# Single substitutions in a nanobody designed against archaeal HypA

Target, the archaeal hydrogenase maturation nickel metallochaperone HypA: MAYRVPTDEILVASIAAAIRDMEMIGSQRQFTDLVRDELHHIDPKYGITEERVRRVAINAGLVRVDVKTRDTGEILDITMCPVCSSRLKQIRGETIYRKVATIAKECPICSFSMRATRLVPVRYTFYNAYPRRPISKRDEQRTL

Starting nanobody (VHH): EVQLVESGGGLVQAGGSLRLSCVASGIGADLFAMAWYRQPPGNERDWVATIVGNYISYADSVKGRFTVSRDNAKNTLYLQMNSLEPEDTATYYCWDYLKNIWGQGTLVTVSS

Backbone model:
């Protein structure tokens, strides 16, 4: 049976429900599973990917993300943020040769940034942007 | 228990404006994740607008004409409807997604 794809509106509401009583989630897999459970309350045929949950949650302002990365050493020229799929902002500056060049790329929506070499995400931690109570140091270290 | 009560519906001529209100009451009432739906006569309920935190989205058929907002001090969700058309005739419902609670609805009739 083919899976049904939720609209962004349904997904935004399901993400809000999934994180309602949580202050942080330290696993992309766990975050996606919680959202899938909420979607299945609406329609058990809904399917969802980790990438889409991450992208929509960040772009709707429901979470702040902390991203651990690894430097691959590869030179690359990308235009879209690998974390949230937003268009990267070029940071331009004058080189020692008095030419303006792109010296970094930053995502205007999340905290992701890179310089001349490819960085790849290896771990995501999601913080609820609307917590019902202040996040404690202990809560910051827990996964849900 | 949280309850939602819509008001502000009525008869209006095409091109006119109405503002609908949805008042949330009861222990734990808040307006964090809300939506407006409408049910035209003889049809299924259609999505109109969603507001979740600062995220707002509208159905294509109402973009530019309808505006959702909320006043947390009054626990009230609003739908400002401008440039109304006969096709906007429906019973309008507010919905709290997190609590899965619907209001009773308020009827809007747009005459030509």
């Amino acid at each position: 049976m083919a899976y049904r794809v939720p609209t962004d509106e349904i997904l935004v509401a399901s993400i809000a429900a999934a994180i309602r009583d949580m202050e942080m989630i330290g696993s992309q897999r766990q975050f996606t599973d919680l959202v899938r459970d909420e979607l299945h309350h609406i329609d058990p045929k809904y399917g969802i990917t980790e990438e889409r949950v991450r992208r929509v949650a960040i772009n709707a302002g429901l979470v702040r993300v902390d991203v651990k990365t690894r430097d691959t050493g590869e030179i690359l020229d990308i235009t879209m943020c690998p974390v949230c799929s937003s268009r990267l902002k070029q940071i331009r500056g004058e080189t020692i040769y008095r030419k303006v060049a792109t010296i970094a790329k930053e995502c205007p929506i999340c905290s992701f940034s890179m310089r001349a070499t490819r960085l790849v995400p290896v771990r995501y931690t999601f913080y609820n942007a609307y917590p019902r109570r202040p996040i404690s140091k202990r809560d910051e270290q827990r996964t849900l | 228990e949280v309850q939602l009560v819509e008001s502000g519906g009525g008869l209006v001529q095409a091109g006119g404006s109405l503002r609908l209100s949805c008042v949330a009451s009861g222990i734990g009432a808040d307006l964090f994740a809300m939506a407006w739906y409408r049910q035209p006569p003889g049809n299924e309920r259609d999505w109109v607008a969603t507001i979740v935190g600062n995220y707002i989205s509208y159905a294509d058929s109402v973009k530019g004409r309808f505006t959702v907002s909320r006043d947390n001090a009054k626990n009230t969700l609003y739908l400002q409807m401008n440039s109304l058309e006969p096709e906007d005739t429906a019973t309008y419902y507010c919905w709290d997604y997190l609590k899965n609670i619907w209001g009773q609805g308020t009827l809007v009739t747009v005459s030509s």

The modelled site centred on a HypA helix bearing E9, V12, A13, S14, A16, A17 and R20, flanked by A60 and the loop residue Y130. The nanobody approached it with CDR1 (F32), CDR2 (V52, N54, Y55), CDR3 (Y97, L98) and framework residue W47. Numbering is sequential along each chain and follows no antibody scheme.

All structures, and all gains or losses in binding, were computed rather than measured. Each candidate added one substitution to the best design so far and was compared with it.

## Candidate 1: Y97N

The Y97N variant, altered in CDR3, was predicted to bind more weakly than the starting design. Y97 had lain against target A13, S14 and A17 and hydrogen-bonded to S14. With asparagine, the complex could not be modelled reliably. A small amide probably covered this alanine-rich helix face less well than an aromatic ring.

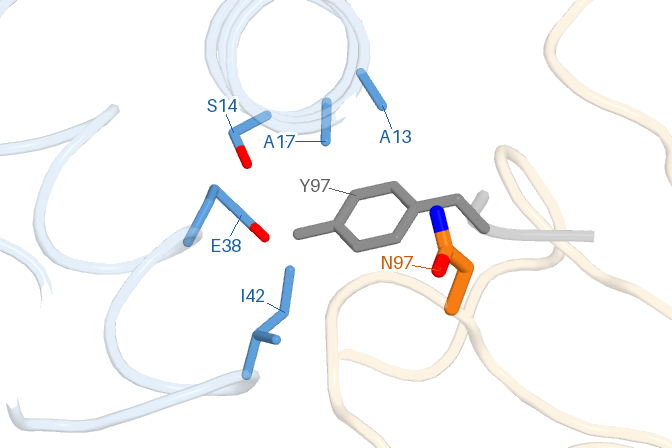
Y97N near target A13, S14 and A17, with the old side chain gray, the new one orange and target residues blue. The close-ups each come from a single predicted structure, whose polar contacts are dashed; the description keeps to bonds found in a majority of the models.

## Candidate 2: V52L

According to the prediction, V52L in CDR2 bound HypA less well than the starting design. V52 had made a nonpolar contact with target V12, whereas the leucine variant had no dependable binding geometry. Leucine is also hydrophobic, so its greater length or different branching may have been the difficulty.

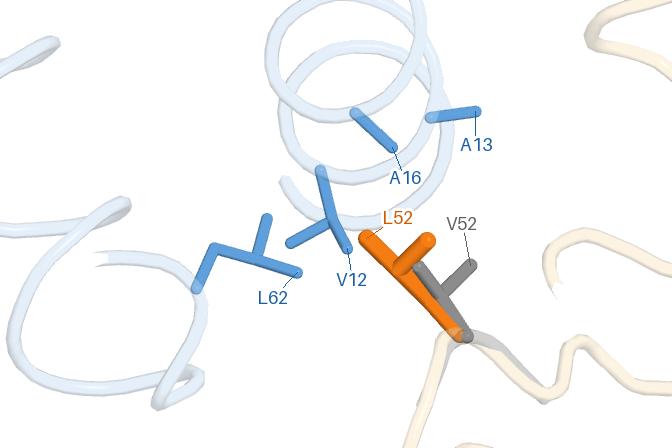
V52L laid onto the earlier design's pose, with target V12, A13, A16 and L62.

## Candidate 3: Y55F

Predicted binding was impaired by Y55F in CDR2. Y55 had rested on target V12 and A60, and removing its hydroxyl left the placement of the nanobody uncertain. No hydrogen bond had been assigned to that hydroxyl, so the contacts did not explain the loss.

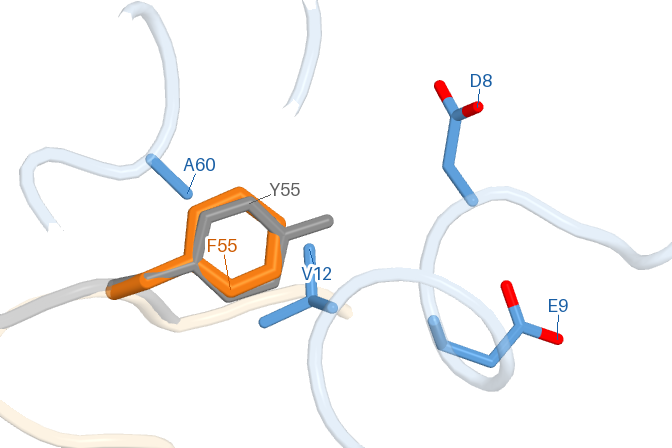
Y55F beside target D8, E9, V12 and A60.

## Candidate 4: Y55K

With Y55K, the computed affinity fell. The tyrosine contacts with target V12 and A60 gave way to a complex too uncertain to interpret. Although the acidic D8 and E9 of HypA lay nearby, a flexible, charged chain was presumably a poor replacement for a broad ring on this nonpolar patch. The starting design remained the best so far.

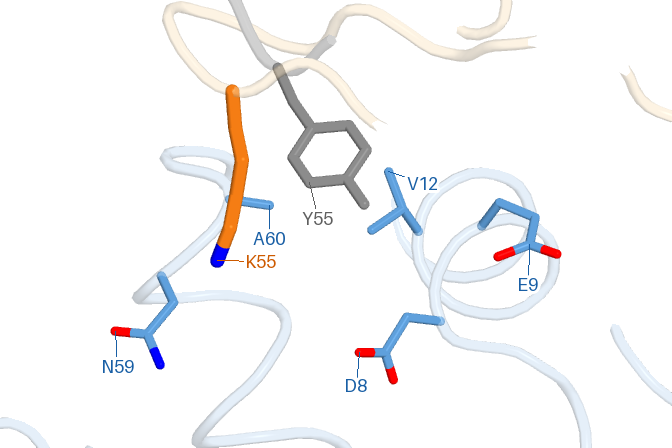
Y55K beside target D8, E9, V12, N59 and A60.

## Candidate 5: S57K

Once S57K was made in CDR2, the modelled interaction was strengthened. Serine had only grazed target E9, whereas the longer, positively charged lysine formed a salt bridge with it.

The nanobody also shifted. Its F32 left target Y130 for A16 and R20, its V52 reached A13, and its L98 lost side-chain packing against R20. The gain could therefore have reflected the repositioning as well as the charge pair. S57K was carried forward.

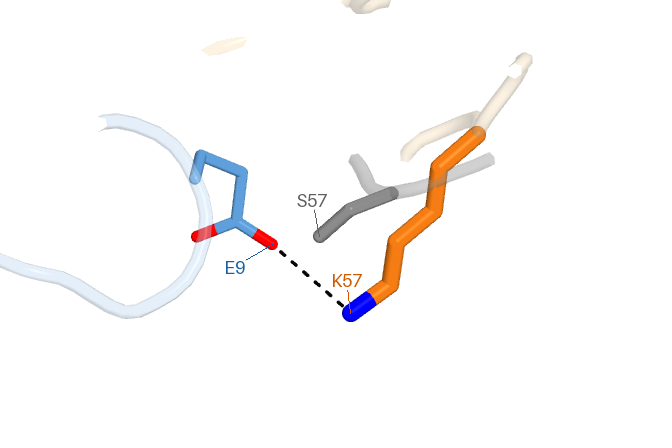
S57K and target E9.

## Candidate 6: Y55W

The Y55W variant was predicted to bind far more tightly than the S57K design. Tyrosine had covered target V12 and A60; tryptophan kept both and extended over D8 and E9. Given the earlier results with phenylalanine and lysine, albeit without S57K, the position appeared to reward a large, flat ring system.

The nanobody moved again, bringing its F32 onto target L62 and Y130 and its V52 onto L62. Target R20 lost its contact with F32 and a salt bridge with nanobody D30, while N54 no longer lay closely against Y130. Y55W was retained alongside S57K.

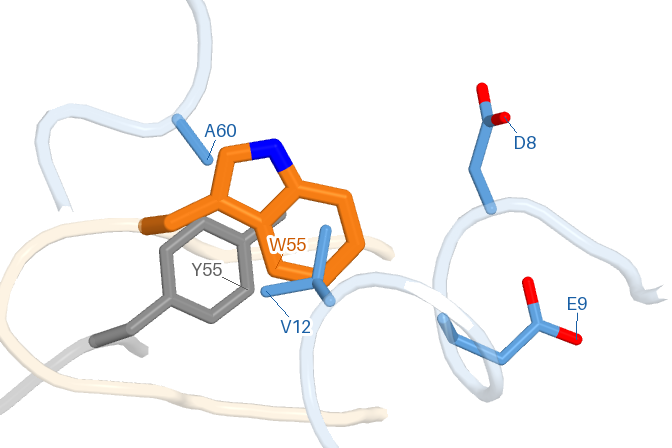
Y55W with target D8, E9, V12 and A60.

## Candidate 7: K57H

According to the prediction, K57H bound less well than the best design so far. The lysine salt bridge to target E9 was replaced by a marginal contact. Histidine is shorter, stiffer and mostly uncharged at neutral pH, and may have offered neither the charge nor a close fit. Lysine was kept.

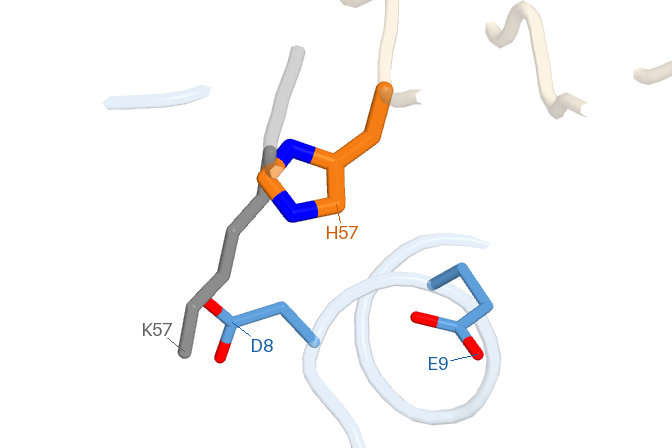
K57H beside target D8 and E9.

## Candidate 8: Y97L

Computed binding was severely impaired by Y97L. By this stage, Y97 rested on target A13. Leucine touched both A13 and E9, but the nanobody shifted: its F32 lost target L62 and Y130, and its W47 lost E9. New contacts from nanobody D30 and F32 to R20, and from L98 to A13, evidently did not compensate. The tyrosine may have helped hold the wider interface in position, and it was kept.

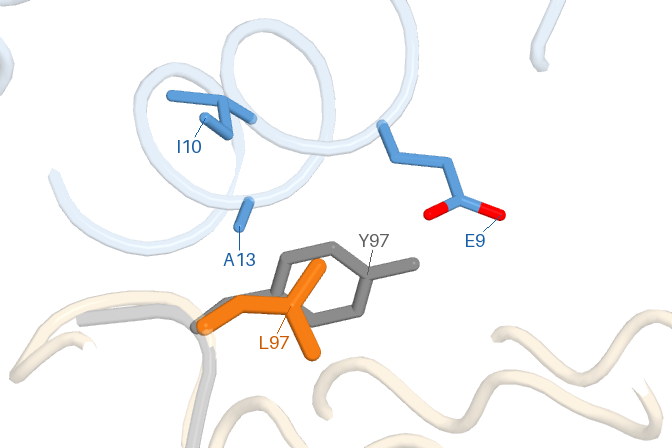
Y97L with target E9, I10 and A13, the old binder laid onto the new pose.

## Candidate 9: F32Y

With F32Y in CDR1, the predicted affinity fell sharply. F32 had nestled among target A16, L62 and Y130. Tyrosine kept A16 and Y130 but lost L62. Elsewhere in the nanobody, V52 also lost L62, and N54 lost a backbone hydrogen bond to Y130. The added hydroxyl was probably too bulky or too polar for this hydrophobic spot, and the candidate was discarded.

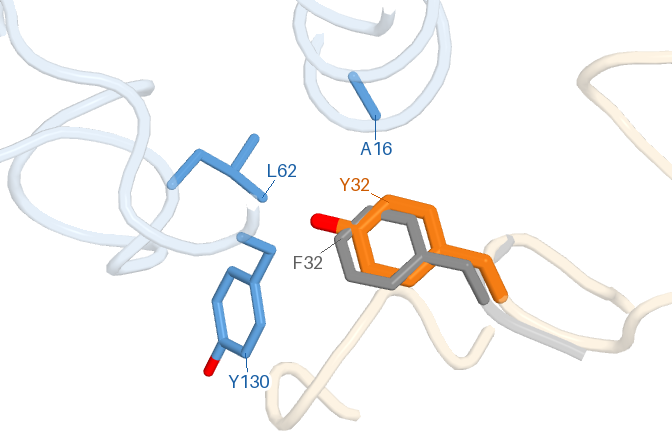
F32Y among target A16, L62 and Y130.

## Candidate 10: Y97N

Once Y97N was made in the design carrying S57K and Y55W, the modelled interaction was weakened. Asparagine touched target A13 just as tyrosine had, so the contact partners alone did not explain the decline. Together with the leucine result, it suggested that the breadth of the aromatic ring mattered. Y97 stayed in place.

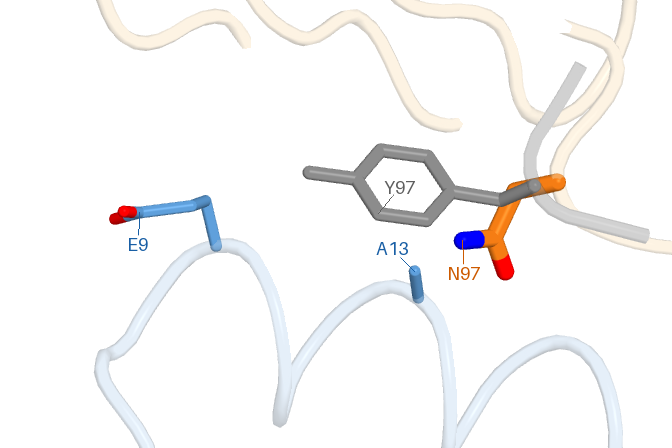
Y97N beside target E9 and A13.

## Candidate 11: F32V

The F32V variant was predicted to bind far more weakly than the best design so far. Phenylalanine had spanned target A16, L62 and Y130, but with valine no trustworthy arrangement of the complex emerged. Hydrophobicity alone seemed insufficient, probably because valine was too short to fill the same space.

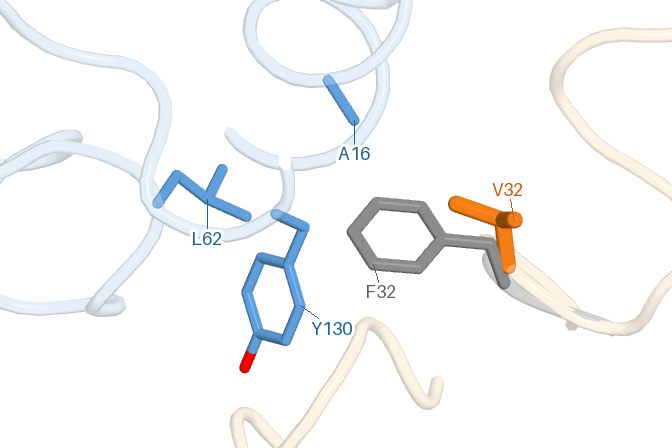
F32V laid onto the earlier design's pose, with target A16, L62 and Y130.

## Candidate 12: N100R

According to the prediction, N100R in CDR3 bound HypA better than the best design so far. Asparagine had made no persistent contact with the target. Arginine formed a salt bridge with target E38, and both hydrogen-bonded to and lay against H41. Its length and charged guanidinium group appeared to extend the interface to a polar helical patch. The salt bridge from nanobody D30 to target R20 also returned. N100R was carried forward with S57K and Y55W.

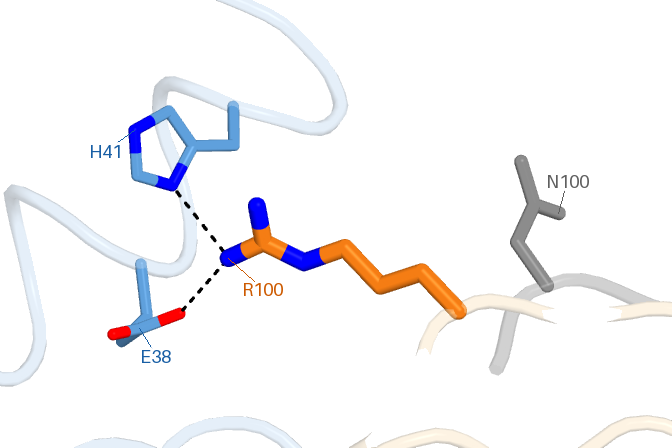
N100R with target E38 and H41.

## Candidate 13: I27T

Predicted binding was essentially unchanged by I27T in CDR1. Neither isoleucine nor the smaller, more polar threonine engaged HypA consistently, as would suit a position outside the interface. The substitution was not adopted.

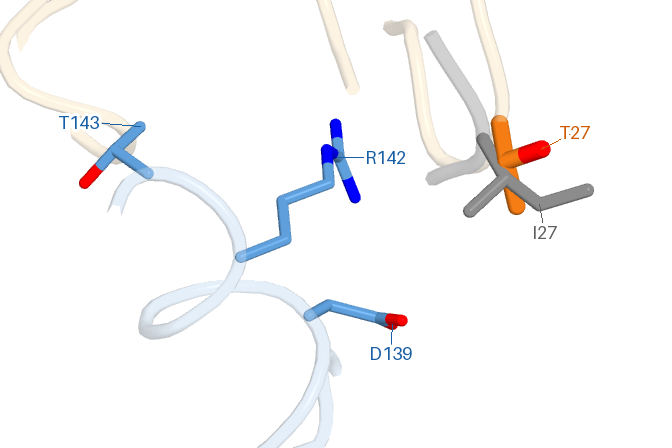
I27T with target D139, R142 and T143.

## Candidate 14: K57L

With K57L, the computed affinity stayed about where it was. Leucine only brushed target D8 and E9, and the salt bridges from nanobody K57 to E9 and from D30 to R20 both disappeared. Neither charge pair therefore seemed essential in this background. An extended aliphatic chain, shared by lysine and leucine but absent from serine and histidine, may have mattered more, although the contacts did not establish this. Lysine was retained.

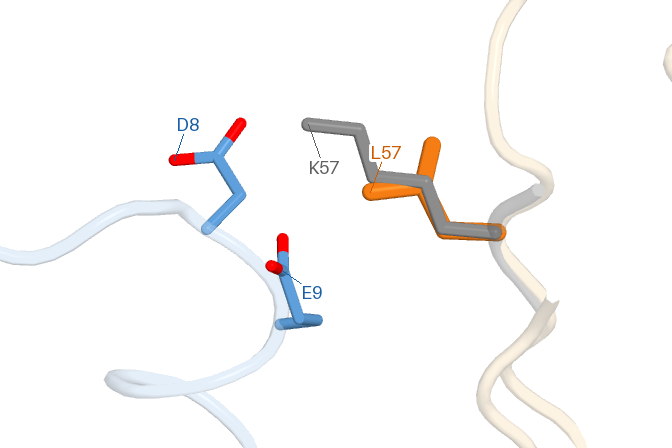
K57L beside target D8 and E9.

## Candidate 15: F32G

Once F32G was made, the modelled interaction was greatly weakened. The contacts of phenylalanine with target A16, L62 and Y130 vanished, and glycine made no lasting ones of its own. Removing the side chain presumably left this hydrophobic spot unfilled and may also have loosened CDR1. F32 was kept.

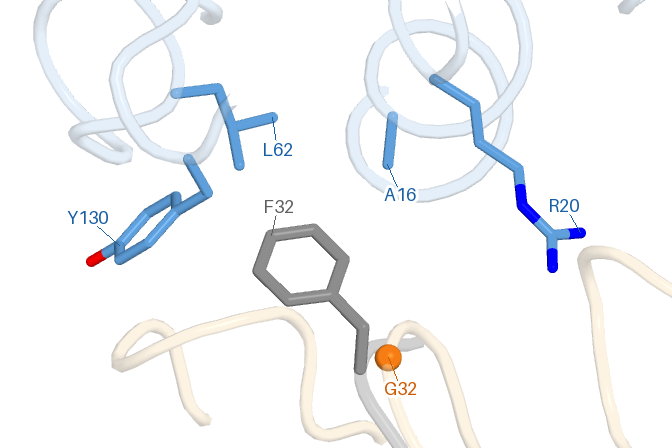
F32G with target A16, R20, L62 and Y130.

## Candidate 16: N54A

The N54A variant, altered in CDR2, was predicted to bind about as well as the best design so far. Asparagine had hydrogen-bonded to target Y130, and the alanine variant made a backbone hydrogen bond to the same residue. The side-chain amide thus appeared dispensable. With no gain, N54A was not adopted.

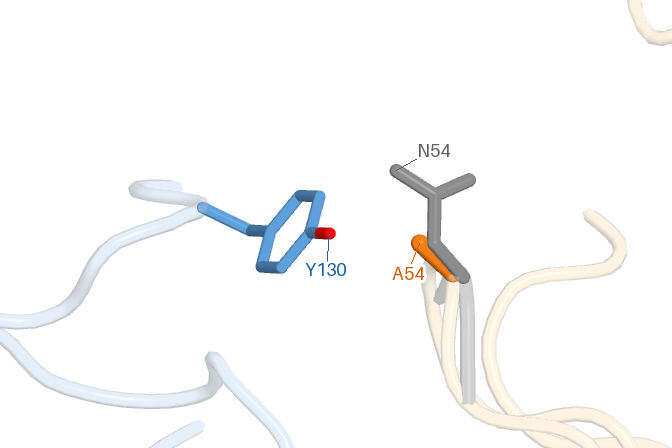
N54A and target Y130.

## The final design and what HypA favors

The best design overall carried Y55W, S57K and N100R. It had a confidently modelled interface and was predicted to bind far better than the starting nanobody.

Final sequence: EVQLVESGGGLVQAGGSLRLSCVASGIGADLFAMAWYRQPPGNERDWVATIVGNWIKYADSVKGRFTVSRDNAKNTLYLQMNSLEPEDTATYYCWDYLKRIWGQGTLVTVSS

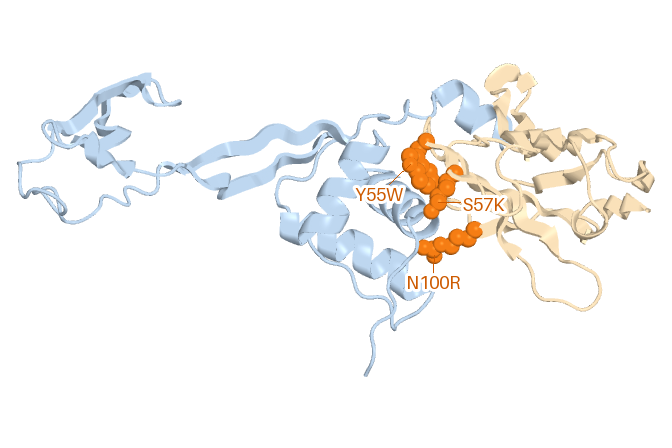
The final complex, with HypA pale blue, the nanobody pale orange and the side chains that differ from the start as orange spheres.

The predictions favored a nonpolar core built on three nanobody aromatics: phenylalanine at 32 against target A16, L62 and Y130; tryptophan at 55 over D8, E9, V12 and A60; and tyrosine at 97 against A13. A compact valine at 52 suited target V12 and L62. Nanobody W47, T50 and L98 also contacted the central helix, but were not varied.

Around this core, the predictions favored long side chains near acidic target residues: arginine at 100, reaching E38 and H41, and lysine at 57 beside E9, where leucine served about equally well. Threonine at 27 and alanine at 54 were tolerated without benefit.

The changes to avoid were shrinking or hydroxylating F32, which was heavily penalized, replacing the ring at 97 with leucine or asparagine, lengthening V52 to leucine, and placing phenylalanine or lysine at 55 or histidine at 57.